Minibinder variants against a Herbaspirillum stress tolerance protein

The target is a NirD/YgiW/YdeI family stress tolerance protein from Herbaspirillum.

Target sequence: MLAFAVVFAGATLTTTAFAQYTGPSHKPSIQTVASAAKSADDTHVVLVGVIIAKLRDEHYTFQDGSGKIEIEIDDKHFPTTPISETTQVRIYGKVDKHFGKDATIDVKKVEPF

Starting binder sequence: SERIRRLIREIFQLLRDVQEYLRQGRVEEEALERFWQQLHRAVQAAIELQDAGEATPEQIAEAQRLLIEITRELLELERKVEAARNQ

Structure prediction before any mutation:
Amino acid sequence: MLAFAVVFAGATLTTTAFAQYTGPSHKPSIQTVASAAKSADDTHVVLVGVIIAKLRDEHYTFQDGSGKIEIEIDDKHFPTTPISETTQVRIYGKVDKHFGKDATIDVKKVEPF
Amino acid sequence: SERIRRLIREIFQLLRDVQEYLRQGRVEEEALERFWQQLHRAVQAAIELQDAGEATPEQIAEAQRLLIEITRELLELERKVEAARNQ
């Protein structure tokens, strides 16, 4: 029990990373498509849902329970494992807003679930 | 952990609810929306438990299999709802 507690709070956990910041950390919470669509340009978001269609090169439709949004995923960021419209994914990206156009997400990472 | 086991039971029940709804032949848009919301919450909960280390790889794989099947069923239901709207 003490060895287990040391692993969770002990020196081995603190020596395996450059975790020099000991204060509060900001990890983006998982949001919804609807919330992301209302967010300001350049807002970082994490979304969970499915990629239901490819619209054109590097552009897809992403859906969760709150709506659909266009996402851009550079080919280099697309997972090498097969993904279909039934694969849940966690995507990390930024809201991209241009005057007169619907918001999109510029996706930098896709994690299949 | 008990949390992941409870979640897997809830996911299985969602799958059964969607399958029964489809068997009834209903095509209500409001039901489709509620099922998507339930699926979304279940996926988020599974990811959070995985990230927290509260699930074994086998439990995650079971959750994933069920969630994939629910997603497939809801995409089929969505096609039926769309077809009904266009009549």

All structures and binding effects described here come from computation, not from experiment.

Mutant 1. Ile47→Met, in binder helix 2, scores about level with the starting design. Isoleucine lies against target Val48 and Phe113, while the longer methionine keeps Phe113 and trades Val48 for Arg90. Elsewhere, binder Leu39 meets target Gln88 and binder Glu48 forms a salt bridge with target Lys27, but binder His40 loses its hydrogen bond to the target's Val48 backbone. These changes may cancel out, and the starting sequence remains the working design.

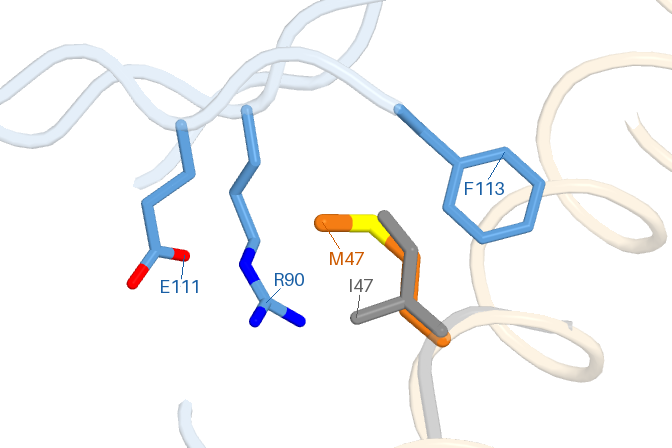
Ile47→Met near target Arg90, Glu111 and Phe113, with the old binder laid onto the new pose, the old side chain gray, the new one orange and target residues blue. Throughout, dashed lines are the polar contacts of just the one model drawn; the text counts only contacts that most of the models share.

Mutant 2. Leu75→Lys with Glu78→Asp, both in helix 3, is predicted to bind far worse. In the working design, Leu75 rests on target Glu85 and Glu78 forms a salt bridge with target Lys68. The mutant cannot be placed reliably on the target. Lysine may be a poor replacement for leucine's nonpolar surface, or aspartate too short for the bridge, but the two effects cannot be separated.

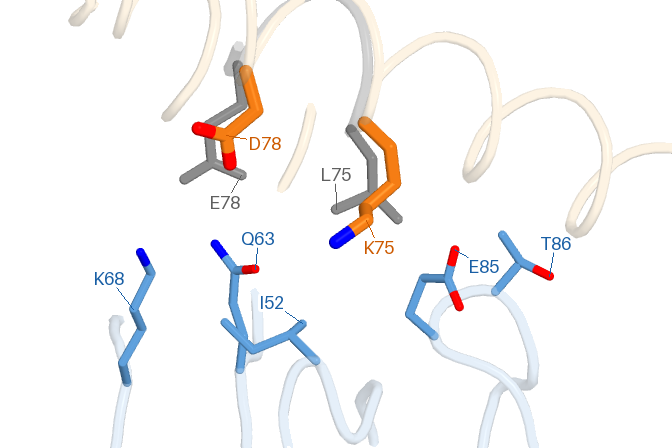
Leu75→Lys and Glu78→Asp with target Ile52, Gln63, Lys68, Glu85 and Thr86.

Mutant 3. Thr71→Gln, in helix 3, is predicted to destabilize the complex severely. Threonine sits against target Thr86 and hydrogen-bonds to target Gln88, whereas the mutant has no dependable binding geometry. Glutamine can also form hydrogen bonds, so its extra length is the more likely problem.

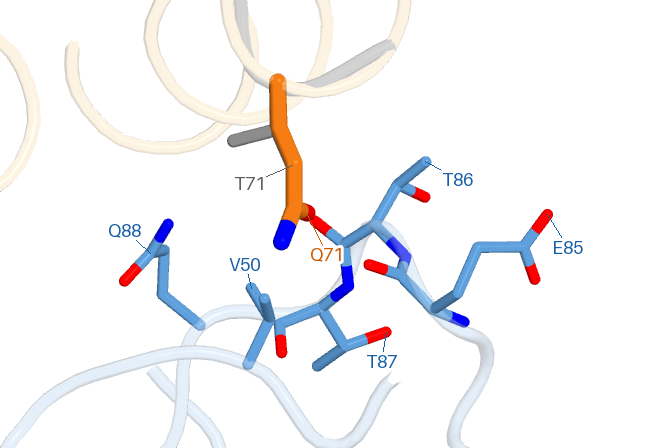
Thr71→Gln laid onto the earlier design's pose, near target Val50, Thr86 and Gln88.

Mutant 4. Leu67→Tyr, in helix 3, scores far below the working design. Leucine contacts target Phe113, but tyrosine lies against target Gln88 instead. Binder Ala46 and Ile60 also lose Phe113, and the hydrogen bond from binder His40 to target Val48 disappears. The bulkier ring appears to disrupt the nonpolar cluster around the target's phenylalanine.

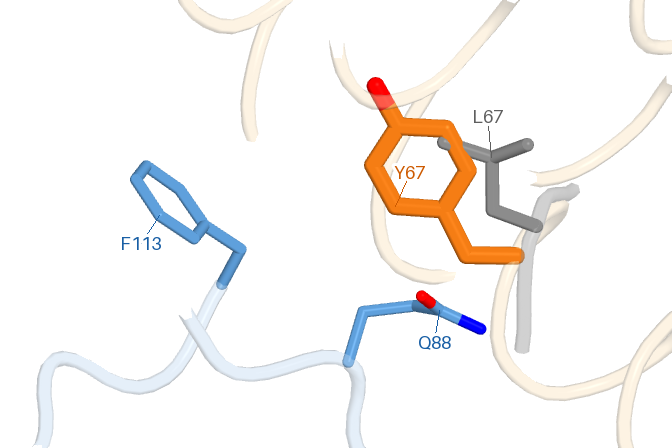
Leu67→Tyr with target Gln88 and Phe113.

Mutant 5. With Ile60→Arg and Gln64→Met in helix 3, predicted binding is far worse. Both original side chains touch target Phe113, and the mutant's placement is too uncertain to assign new contacts. Putting a charge where isoleucine covers an aromatic ring could be costly, although neither substitution is tested alone.

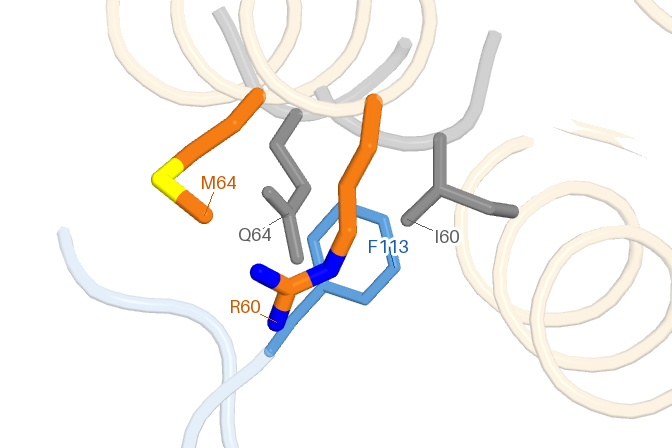
Ile60→Arg and Gln64→Met beside target Phe113.

Mutant 6. Leu39→Met, in helix 2, is predicted to bind worse than the working design. Branched leucine and flexible methionine both only graze target Gln88, so the contacts do not explain the loss. The working design is still the starting sequence.

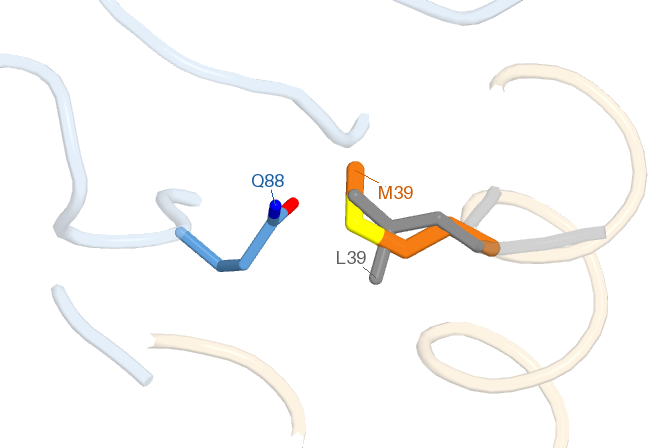
Leu39→Met beside target Gln88.

Mutant 7. Gln64→Arg, in helix 3, is predicted to stabilize the complex. Arginine keeps glutamine's contact with target Phe113 and adds a hydrogen bond to that residue's backbone. Phe113 ends the target chain as modelled, so a long, positively charged donor may be well suited to the terminal carboxylate there. Arg64 is carried into the working design.

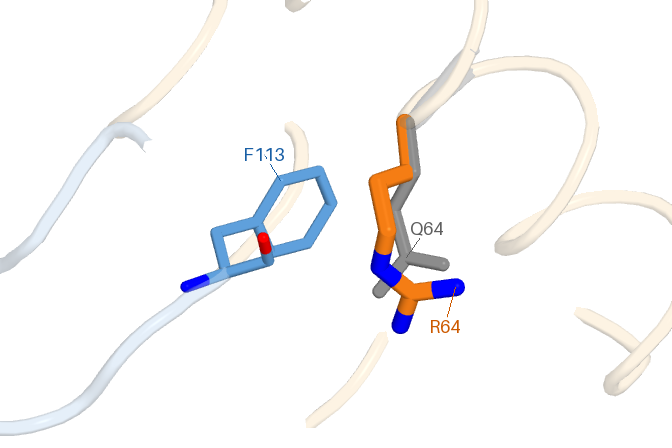
Gln64→Arg beside target Phe113, with the old binder laid onto the new pose.

Mutant 8. Glu78→Gln, in helix 3, scores above the working design. In the model containing Arg64, Glu78 hydrogen-bonds to target Gln63 instead of pairing with target Lys68. Glutamine preserves that bond, and binder Glu82 now forms a salt bridge with Lys68. A neutral amide of the same reach may satisfy Gln63 while leaving the lysine to the acid one helical turn away. Gln78 is kept.

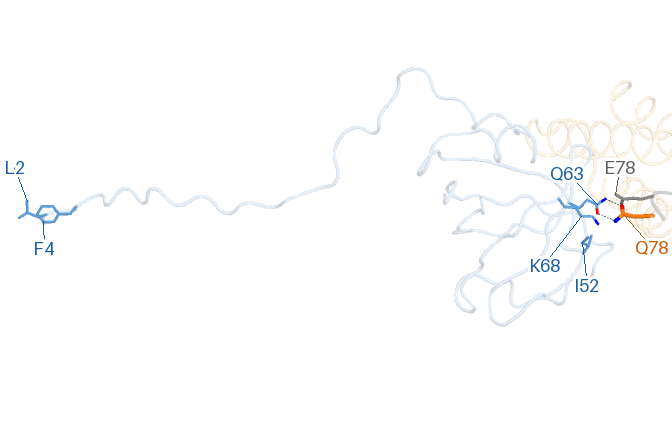
Glu78→Gln with target Leu2, Phe4, Ile52, Gln63 and Lys68.

Mutant 9. Arg64→Ala, in helix 3, is predicted to bind far worse. Alanine still touches target Phe113, but its methyl group cannot make the hydrogen bond to the backbone. This supports the inference that arginine's polar tip supplies something that simple contact does not.

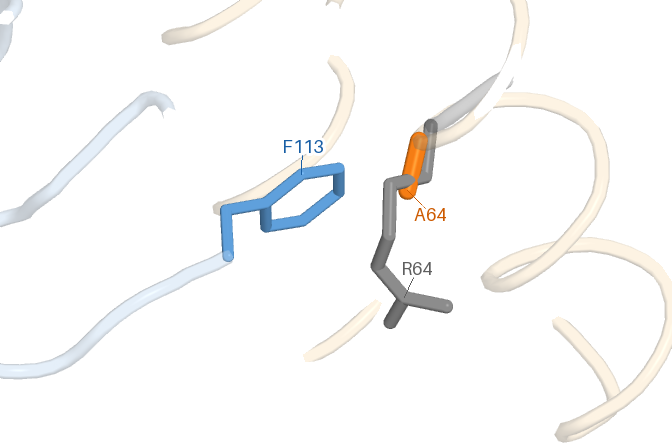
Arg64→Ala beside target Phe113.

Mutant 10. Arg64→Val with Gln78→Met, both in helix 3, is predicted to destabilize the complex greatly. The original residues hydrogen-bond to the target's Phe113 backbone and Gln63, respectively, and no trustworthy pose emerges for the mutant. Neither nonpolar side chain can donate such a bond. Given the alanine result, losing Arg64 could be enough, which leaves the effect of methionine unknown.

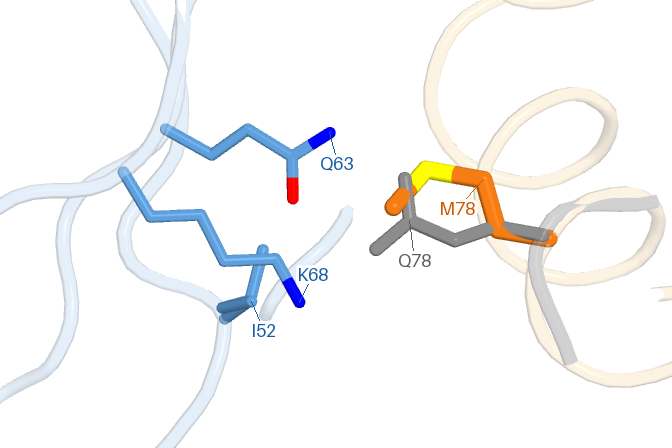
Gln78→Met laid onto the earlier design's pose, near target Ile52, Gln63 and Lys68.

Mutant 11. Ile68→Ala, in helix 3, leaves predicted binding essentially unchanged. Either residue only brushes target Thr86, and in the mutant binder Arg72 settles against that threonine. The large hydrophobic side chain seems dispensable here, but with no gain from removing it, the working design retains Ile68.

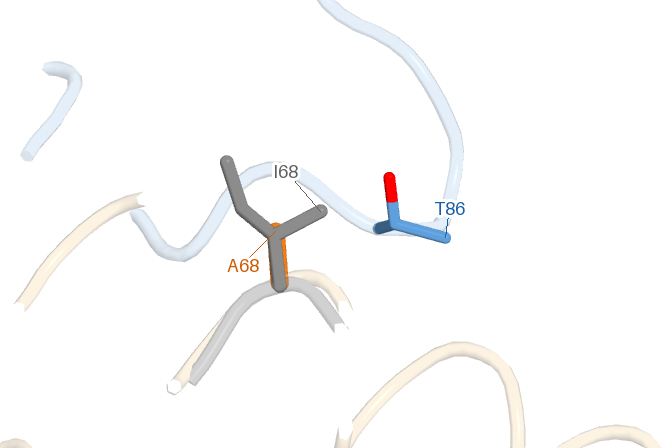
Ile68→Ala beside target Thr86.

Mutant 12. Trp36→His in helix 2, together with Arg72→His in helix 3, scores on a par with the working design. Tryptophan covers target Val50 and Gln63, while the smaller histidine rests on target Gly65. Binder position 72 stays in marginal contact with target Thr86. The site seems to tolerate a smaller ring at position 36, at least in this pairing. Neither substitution is kept.

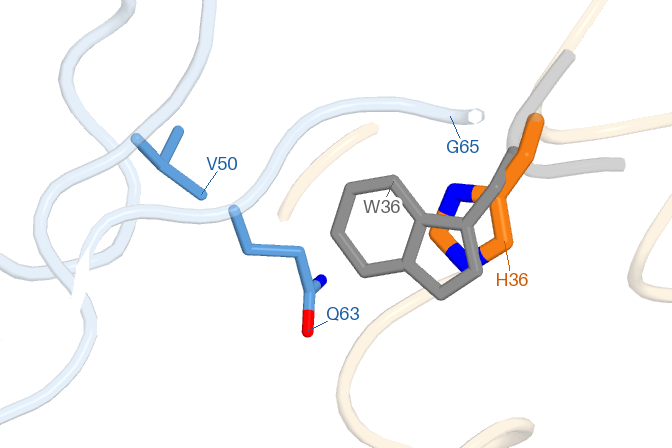
Trp36→His with target Val50, Gln63 and Gly65.

Mutant 13. Arg72→His alone is predicted to bind about as well as the working design. Both side chains make only glancing contact with target Thr86, and a contact between binder Asp51 and target Lys27 disappears without evident cost. Position 72 looks peripheral, which also suggests that Trp36→His is close to neutral in the previous mutant. Arg72 stays.

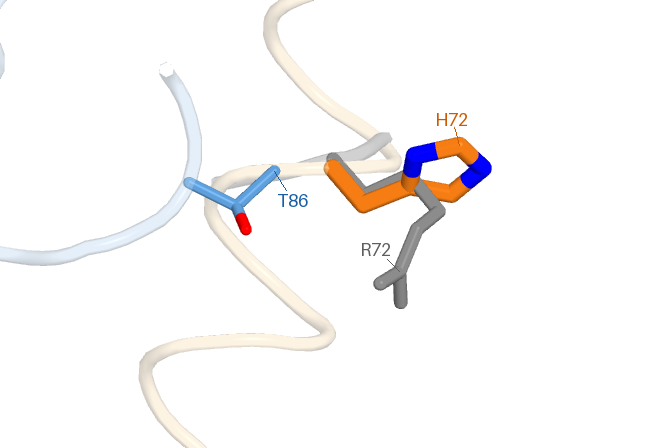
Arg72→His beside target Thr86.

Mutant 14. Thr71→Leu, in helix 3, scores far below the working design. Leucine keeps the contact with target Thr86 and reaches target Val50, but gives up the hydrogen bond to target Gln88, while binder Leu67 comes away from target Phe113. Since polar glutamine and nonpolar leucine both fare badly, limited room is a plausible common cause.

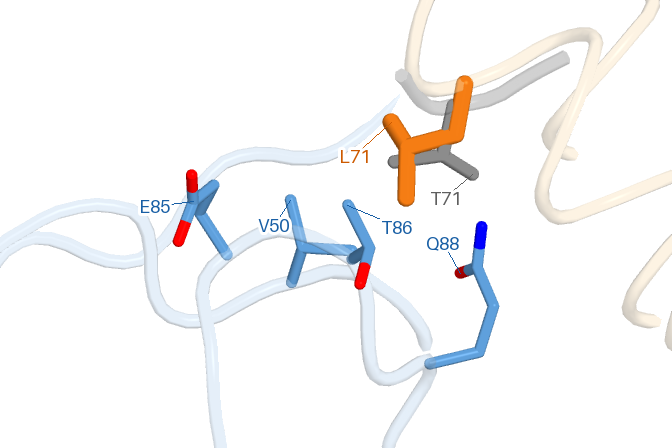
Thr71→Leu with target Val50, Glu85, Thr86 and Gln88.

Mutant 15. Ile11→Leu in helix 1, with Glu33→Gln in helix 2, has no clear effect on the predicted stability of the complex. Position 11 makes no consistent target contact with either side chain, and the faint contact of Glu33 with target Gly65 fades with glutamine. These conservative substitutions probably lie too far from the core of the interface to matter, and neither is adopted.

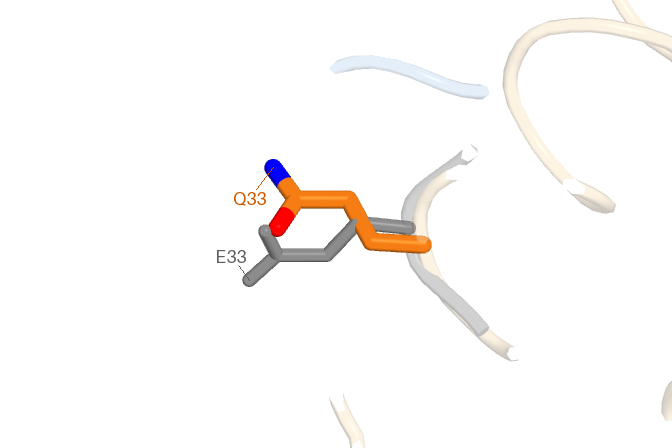
Glu33→Gln, with no target residue close enough to be drawn.

Mutant 16. Arg64→Glu, in helix 3, is predicted to bind much worse. Glutamate stays against target Phe113 but lacks the hydrogen bond to its backbone. Binder Ile60 also loses Phe113, and binder Asp51 loses target Lys27. A carboxylate cannot replace arginine as a donor, and it may be repelled by the end of the target chain.

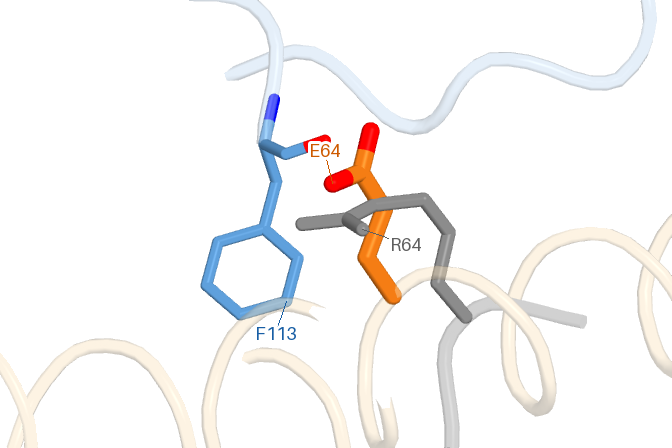
Arg64→Glu beside target Phe113.

Mutant 17. Val43→Ala with Gln44→Ile, both in helix 2, is predicted to stabilize the complex. Alanine retains valine's contact with target Gln88 but releases target Val48, which isoleucine picks up while keeping glutamine's contact with target Ile30. Binder His40 gains a hydrogen bond to the Val48 backbone and contacts with target Asp64 and Gly65. Meanwhile binder Asp51 loses target Lys27, and binder Thr71 loses its hydrogen bond to Gln88. A smaller residue beside a more hydrophobic one may seat the helix better, though neither can be credited alone. Both are kept.

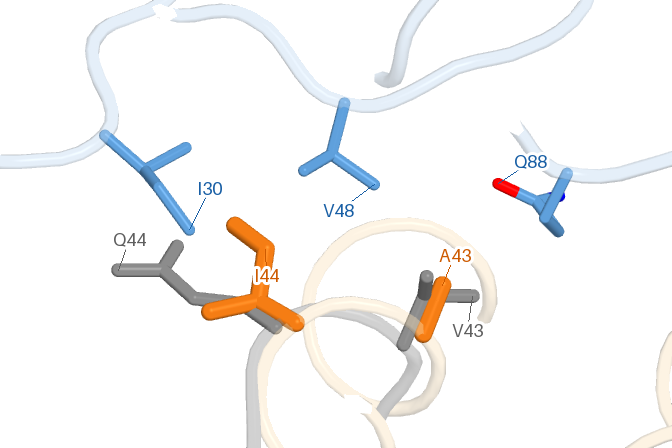
Val43→Ala and Gln44→Ile with target Ile30, Val48 and Gln88.

The best design overall is mutant 17, which carries Val43→Ala, Gln44→Ile, Gln64→Arg and Glu78→Gln. It is predicted to bind far better than the starting design, and its interface is modelled with confidence.

Final binder sequence: SERIRRLIREIFQLLRDVQEYLRQGRVEEEALERFWQQLHRAAIAAIELQDAGEATPEQIAEARRLLIEITRELLELQRKVEAARNQ

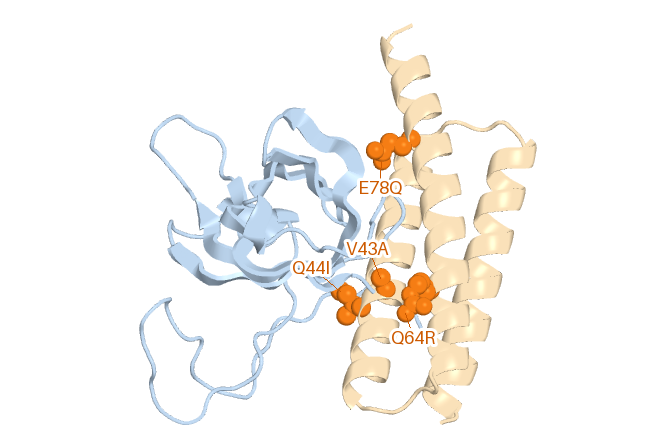
The whole final complex, with the target pale blue, the binder pale orange and the side chains that differ from the start as orange spheres.

The predictions favor a binder that uses helices 2 and 3 to surround target Phe113 and cover the neighboring strands. Binder Ala46, Ile47, Gln50, Ile60 and Leu67 form a mostly aliphatic cradle for that ring, in which methionine is tolerated at 47 but tyrosine is strongly disfavored at 67. Position 64 does best with arginine, which hydrogen-bonds to the Phe113 backbone. Glutamine scores below it, and alanine and glutamate far below.

Along helix 2, the favored arrangement pairs a small Ala43 with a hydrophobic Ile44, the latter over target Ile30 and Val48. Leucine is preferred to methionine at binder position 39. The final model also has binder His40 bonded to the target's Val48 backbone and binder Asp51 paired with target Arg90, although neither binder position is varied.

Along helix 3, the predictions favor a compact threonine at 71, against target Val50 and Thr86. Its size may matter more than its hydrogen bond, which the best design lacks. A neutral glutamine at 78 suits target Gln63, with binder Glu82 serving target Lys68 and binder Leu75 resting on target Glu85. Binder positions 11, 33, 36, 68 and 72 tolerate the substitutions tried without gaining from them. The changes to avoid, on these predictions, are added bulk at 67 or 71, removal of Arg64, and the pairs Ile60→Arg with Gln64→Met and Leu75→Lys with Glu78→Asp, each of which puts a charge at a hydrophobic binder position.